User: Which surface of this bacterial CBM11 domain-containing protein does the 66-residue minibinder cover?

Target: MDGGSKRLKVTWDLPLEDSQCGTYEYLAGGKGKPKPVDISSYERVVFLARSGDGQTHTIHFEVTELDPYDAALQGYVGDMSFDASPDWQRYEMDLDKRLHPMFDRKKGKQVGIRVDRKSGASGVVLLDNVTFVTRGHGGL

Starting binder: SETVEIRIPAPSRDSRVEVVAPADADVDIDREGDEIVLRRPREGLAAPVQVKNLLGAATLRVEVVD

Folding the sequences together gives this model.
């Protein structure tokens, strides 16, 4: 199937030692109205990443729960640190290992990355092909 | 359409935020706790979106590239 590759390029600058920032993409739903997505059938998330500035950056890949404020509950997160090298590499986040134990997998909200000063005071990362992989035969 | 969020720290109500986006961008900007949150559709534009807290806490630039 023909199609152009589309990638996300993220550039950050964190002048303060305790600063962080992130960018995320809803799994479903329109602007300001994310819809819950049942991700319980998936065992891992795979993606391609590289740094865009010649440096290696430690970055947090995150999967978040939709409902952090419903009934005064806080939402839960899955988090995996990875090192984005200057060359494209493939990364995997094992959902069974990385999701918080209280994460309600019926209420997946978004995926994305977070950077903090341990990622570097500034940097560039590119992301591509974020894909949820189902359990079973593909995941033997 | 997929929605993209950009989140940067804005711990003070006096924080000023600079957003650079295409003129026809469909963007919303909100405060959620100590963060400024920009939301937009992913599709349609190759032009970058940048959000900066002008008190210097963080700058994040996000763009779709080839």
């Amino acid at each position: 199937m023909d199609g152009g590759s589309k990638r996300l390029k993220v550039t950050w600058d964190l002048p303060l030692e305790d600063s962080q920032c992130g960018t995320y993409e809803y799994l479903a739903g329109g602007k300001g109205k994310p819809k819950p997505v049942d991700i319980s059938s998936y065992e891992r998330v795979v993606f391609l990443a590289r740094s865009g500035d010649g440096q290696t950056h430690t970055i947090h890949f995150e999967v978040t729960e939709l409902d952090p404020y419903d009934a005064a509950l806080q939402g839960y997160v899955g988090d995996m640190s990875f090192d984005a090298s200057p060359d494209w590499q493939r990364y995997e986040m094992d959902l069974d290992k990385r999701l918080h134990p209280m994460f309600d997998r019926k209420k997946g909200k978004q995926v994305g990355i977070r950077v903090d000063r341990k990622s570097g005071a500034s940097g560039v990362v590119l992301l591509d092909n974020v894909t949820f992989v189902t359990r079973g035969h593909g995941g033997l | 359409s997929e929605t993209v969020e950009i989140r940067i720290p804005a711990p003070s109500r006096d924080s000023r935020v600079e957003v650079v986006a295409p003129a026809d961008a469909d963007v919303d900007i909100d405060r959620e706790g100590d963060e400024i949150v920009l939301r937009r559709p992913r599709e349609g534009l190759a032009a970058p979106v940048q959000v900066k807290n002008l008190l210097g806490a963080a700058t994040l630039r996000v763009e779709v590239v080839d």

Expert: It mainly covers two stretches of target strand, R7 to D13 and C21 to Y26, and their neighbouring loops. Binder strand 6 pairs with the first through backbone hydrogen bonds, and binder strand 1 pairs with the second. All structures and binding outcomes here are computed predictions, not experimental measurements.

User: Take the best design so far as the parent sequence. Does the binder edit R7M increase binding, decrease it or leave it unchanged?

Expert: Predicted binding decreases. Binder R7 pairs with the backbone of target G22 and rests against Y24, near the like charge of K109. Methionine removes that charge, yet the variant cannot be placed reliably, so contacts do not explain the loss.

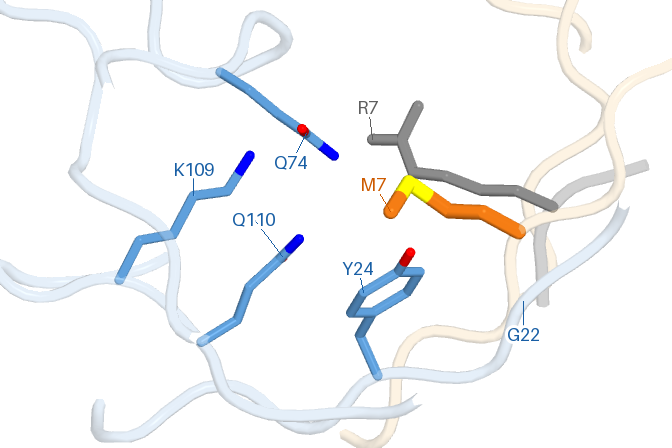
R7M near target G22, Y24 and K109, with the old side chain gray, the new one orange and target residues blue. These views use one predicted model apiece and draw its polar contacts as dashes; only those that persist from model to model count as bonds in the text.

User: What's the likely effect of T3S?

Expert: A predicted loss in binding. Serine keeps threonine's contacts with target Y26 and K31. The missing methyl group may matter because branched threonine favors a strand conformation.

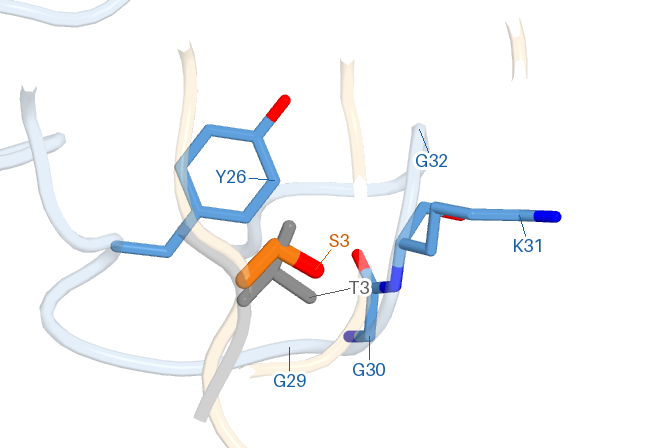
T3S beside target Y26 and K31.

User: Does the E2L+T3S+A57D variant gain or lose affinity?

Expert: It loses predicted affinity. In the parent sequence, binder E2 lies against target E25, binder T3 pairs with target Y26, and the backbone of binder A57 bonds to target S19. The variant has no dependable placement, and although T3S is unfavorable alone, the other edits may contribute.

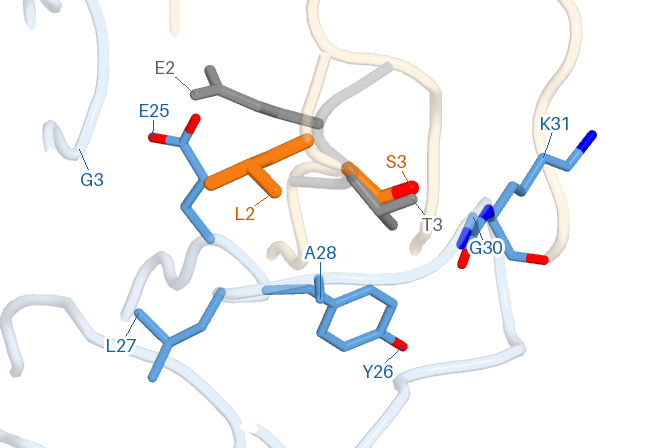
T3S and E2L near target E25, Y26 and K31.

User: How would you classify D66Q?

Expert: Predicted binding decreases. Either terminal residue only grazes target R7. Binder P9 gains a contact with target Q20, but nothing here clearly accounts for the loss.

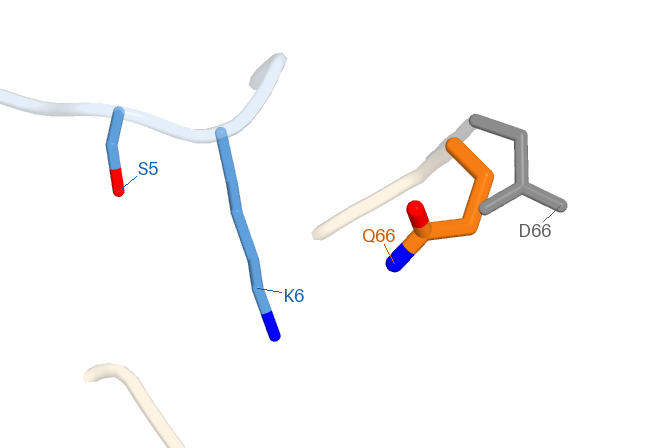
D66Q near target S5 and K6.

User: What is G56S likely to do?

Expert: A gain is expected, and this becomes the parent sequence. Glycine only skims target P15 and L16, whereas serine settles against L16, possibly steadying this binder loop. Binder T3 gains a hydrogen bond to the backbone of target G29, and binder P9 meets target L14 and S19, while binder A57 loses its bond to S19.

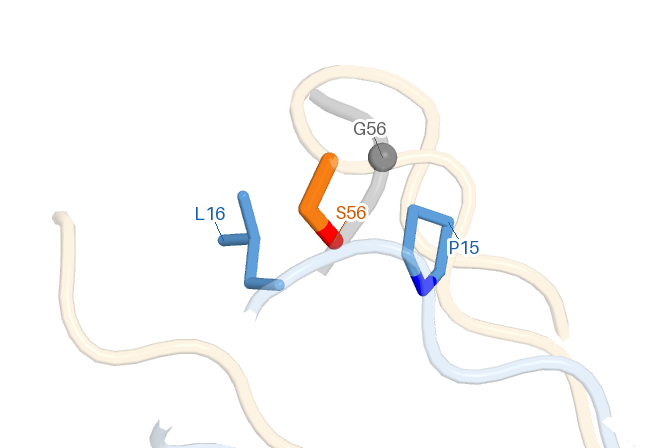
G56S beside target P15 and L16.

User: Does E2R gain or lose affinity against that parent sequence?

Expert: It gains a great deal of predicted affinity and is carried forward. Binder E2 puts a negative charge beside target E25. Arginine keeps the contact and forms a salt bridge, so replacing repulsion with attraction probably helps. The bond from binder T3 to target G29 disappears.

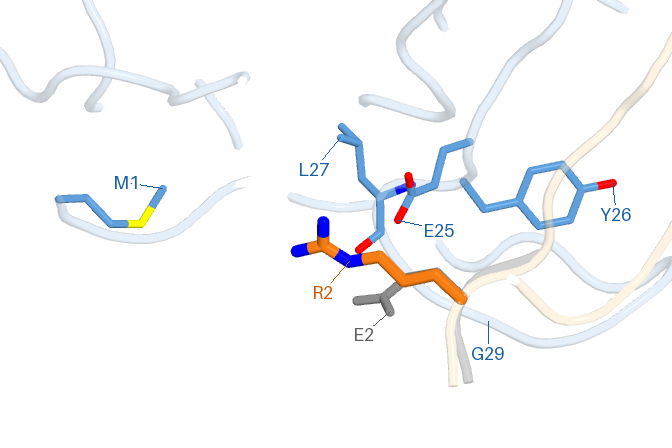
E2R near target E25 and Y26.

User: Is binding increased, decreased or unchanged by P9E+D28N+L60E?

Expert: Sharply decreased in the prediction, with no trustworthy bound arrangement. Beforehand, binder P9 touches target S19 and Q20, binder D28 touches target K31, and binder L60 nestles among target V10, W12, C21 and G22. Burying a charge in that hydrophobic patch is a plausible cause, though L60E is not isolated.

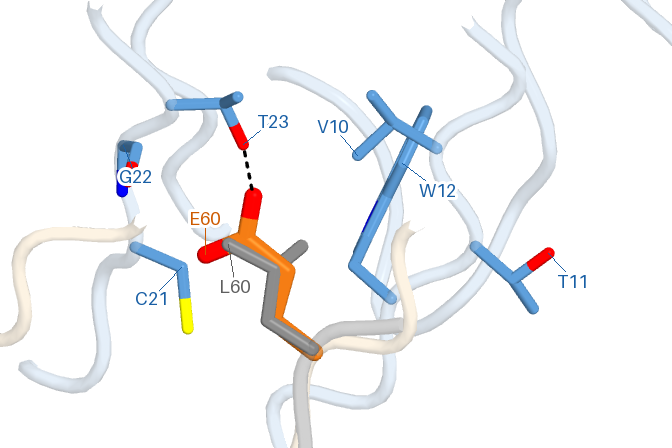
L60E among target V10, W12, C21 and G22.

User: What's the likely effect of R39M?

Expert: A modelled loss. Arginine on binder strand 4 hydrogen-bonds to target Y26, while methionine lacks that donor and leans on target K31. The salt bridge between binder R2 and target E25 also goes. The new packing may not repay the lost polar contacts.

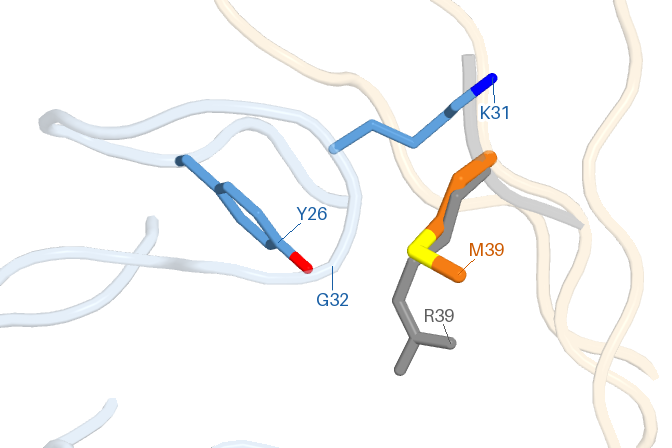
R39M near target Y26 and K31.

User: Does P9R+A57G+L60I gain or lose affinity?

Expert: It gains predicted affinity, and all three edits enter the parent sequence. Binder P9 rests on target S19 and Q20. Arginine supplies the backbone NH that proline lacks and pairs with Q20, also reaching target D18 through a salt bridge and a hydrogen bond to its backbone.

Binder position 57 stays at the fringe of target D13 and P15. Binder I60 keeps leucine's contacts with target V10, C21 and G22 but gives up W12. Elsewhere, binder E5 bonds to target Q110 and binder I8 meets target C21. Longer strand pairing could explain the gain, but no single edit can be credited.

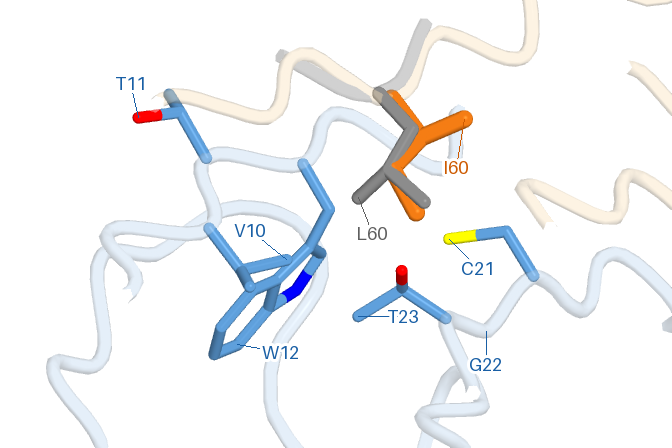
L60I among target V10, W12, C21 and G22.

User: How would you classify D28E+E35D+V64L?

Expert: Predicted binding is essentially unchanged, so the parent sequence stays. Binder positions 28 and 35 have no lasting target contact before or after. Leucine at 64 keeps target K6 and adds L8, while binder R9 trades its links to target D18 for a hydrogen bond to Q20.

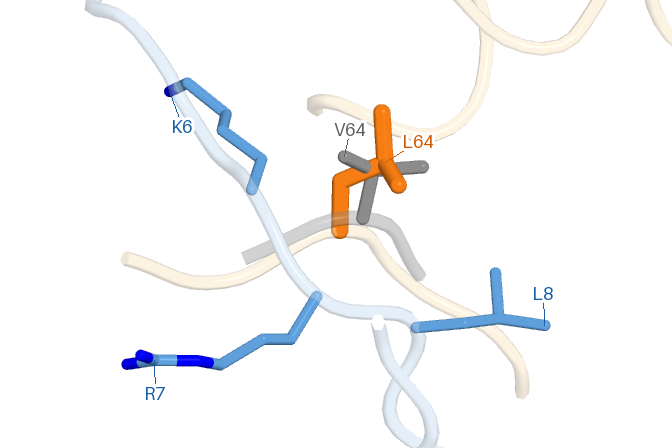
V64L beside target K6, R7 and L8.

User: What should I expect from G44S?

Expert: No real change is predicted, and the edit is not kept. Neither residue in this binder loop engages the target consistently.

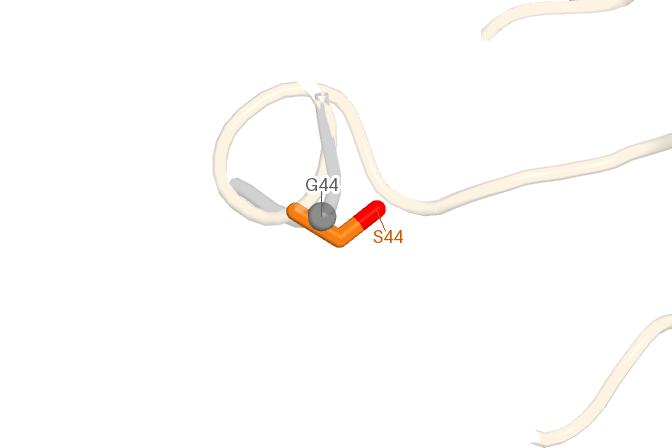
G44S, with no target residue close enough to draw.

User: Does N53D gain or lose affinity?

Expert: Neither; computed affinity is about the same, and the parent sequence stands. This site on binder strand 5 makes no persistent target contact, neutral or charged, although binder I8 loses touch with target C21.

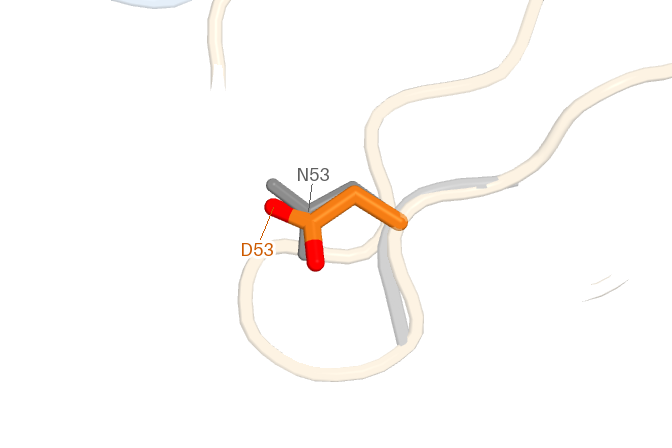
N53D, with no target residue within drawing range.

User: Does K52R increase or decrease binding?

Expert: Predicted binding is about unchanged, so lysine stays. Neither side chain on binder strand 5 holds onto the target. Binder R2 loses its salt bridge to target E25, suggesting that this bridge alone does not explain the benefit of E2R.

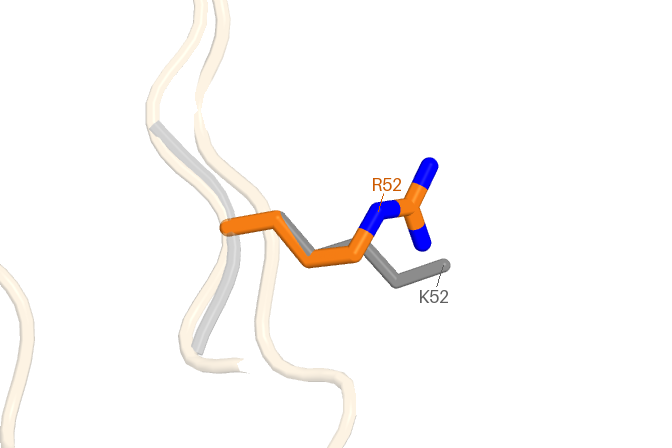
K52R, with no target residue near enough to show.

User: What's the likely effect of T3S+I8R+V64L?

Expert: A large predicted loss, with the binder shifting position. Binder residue 3 leaves target Y26 and K31, binder residue 8 leaves target C21, and binder R2 and V4 leave target E25. Binder L64 adds target L8, and new hydrogen bonds join binder D26 to target K31 and binder D28 to target Y26 and G32.

Disruption of strand 1 seems the likeliest cause. T3S is unfavorable alone and I8R puts a charge at a nonpolar contact, but their shares cannot be separated.

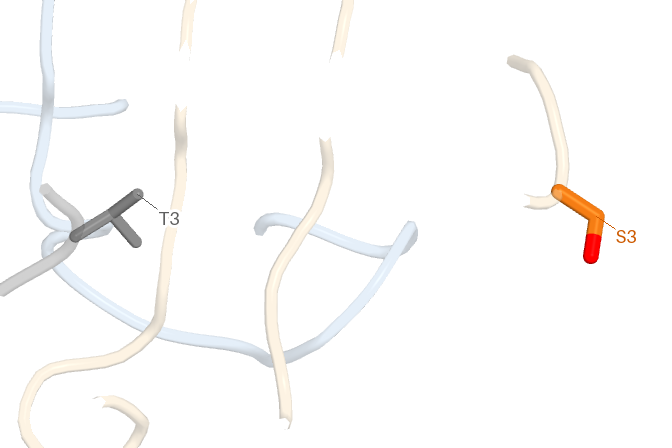
T3S, with the old binder laid onto the new pose and no target residue close enough to draw.

User: Does T59Y gain or lose affinity?

Expert: It loses modelled affinity. Both residues on binder strand 6 pair with the backbone of target D13, and tyrosine adds packing against W12 and D13. Those extra contacts leave the loss unexplained.

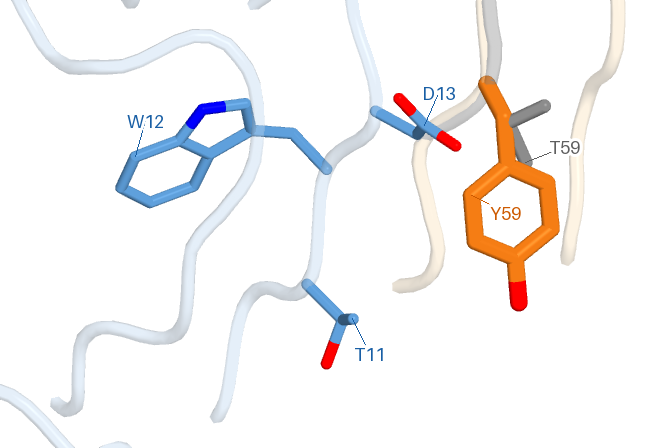
T59Y beside target T11, W12 and D13.

User: How would you classify D34N?

Expert: Effectively unchanged in the prediction, and not carried forward. This binder loop position has no stable target contact with or without its charge.

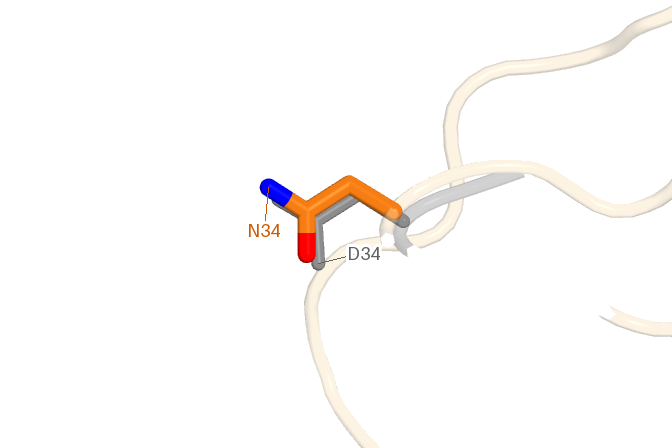
D34N, with no target residue in drawing range.

User: What is E63Q likely to do?

Expert: Little change is expected, and the parent sequence keeps glutamate. Glutamine on binder strand 6 preserves backbone pairing with target K9 but no longer lies against it, suggesting that this packing is dispensable.

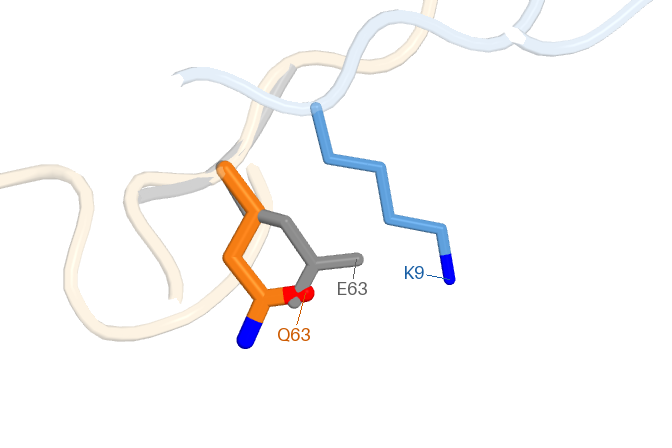
E63Q beside target K9.

User: Does R9P+S12G+V20E gain or lose affinity?

Expert: It loses predicted affinity. Proline gives up arginine's links to target D18 and backbone pairing with Q20, only brushing S19, Q20 and C21. Binder I8 also leaves target C21. Binder positions 12 and 20 have no sustained target contact either way, which points toward R9P, though effects on the binder's fold remain possible.

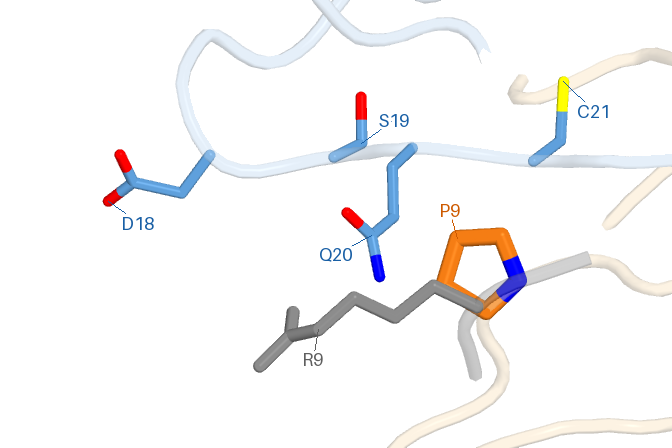
R9P near target D18, S19, Q20 and C21.

User: Which design is best overall?

Expert: The E2R+P9R+G56S+A57G+L60I variant, which is predicted to bind far better than the start and has a confidently modelled interface.

Final binder: SRTVEIRIRAPSRDSRVEVVAPADADVDIDREGDEIVLRRPREGLAAPVQVKNLLSGATIRVEVVD

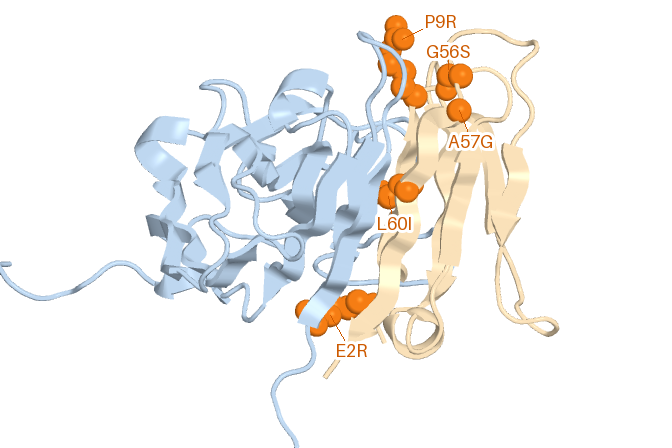
The final complex, with the target pale blue, the binder pale orange and side chains that differ from the start as orange spheres.

User: What does this target want from a binder?

Expert: The predictions favor backbone pairing along both target strands. Binder positions 3, 5, 7 and 9 pair with target Y26, Y24, G22 and Q20, while binder positions 59, 61, 63 and 65 pair with target D13, T11, K9 and R7.

On the binder, single edits support arginine at 2 beside target E25 and serine at 56 against target L16. They also support keeping threonine at 3 and 59, arginine at 7 and 39, and aspartate at 66. Combined edits suggest, less certainly, arginine at 9 near target D18 and hydrophobic side chains at 8 and 60 around target C21.

The predictions disfavor a negative charge facing target E25 and, more tentatively, proline at binder position 9 or charges at 8 and 60. Extra bulk is no sure gain, as tyrosine at 59 shows, and single edits away from the interface make little predicted difference.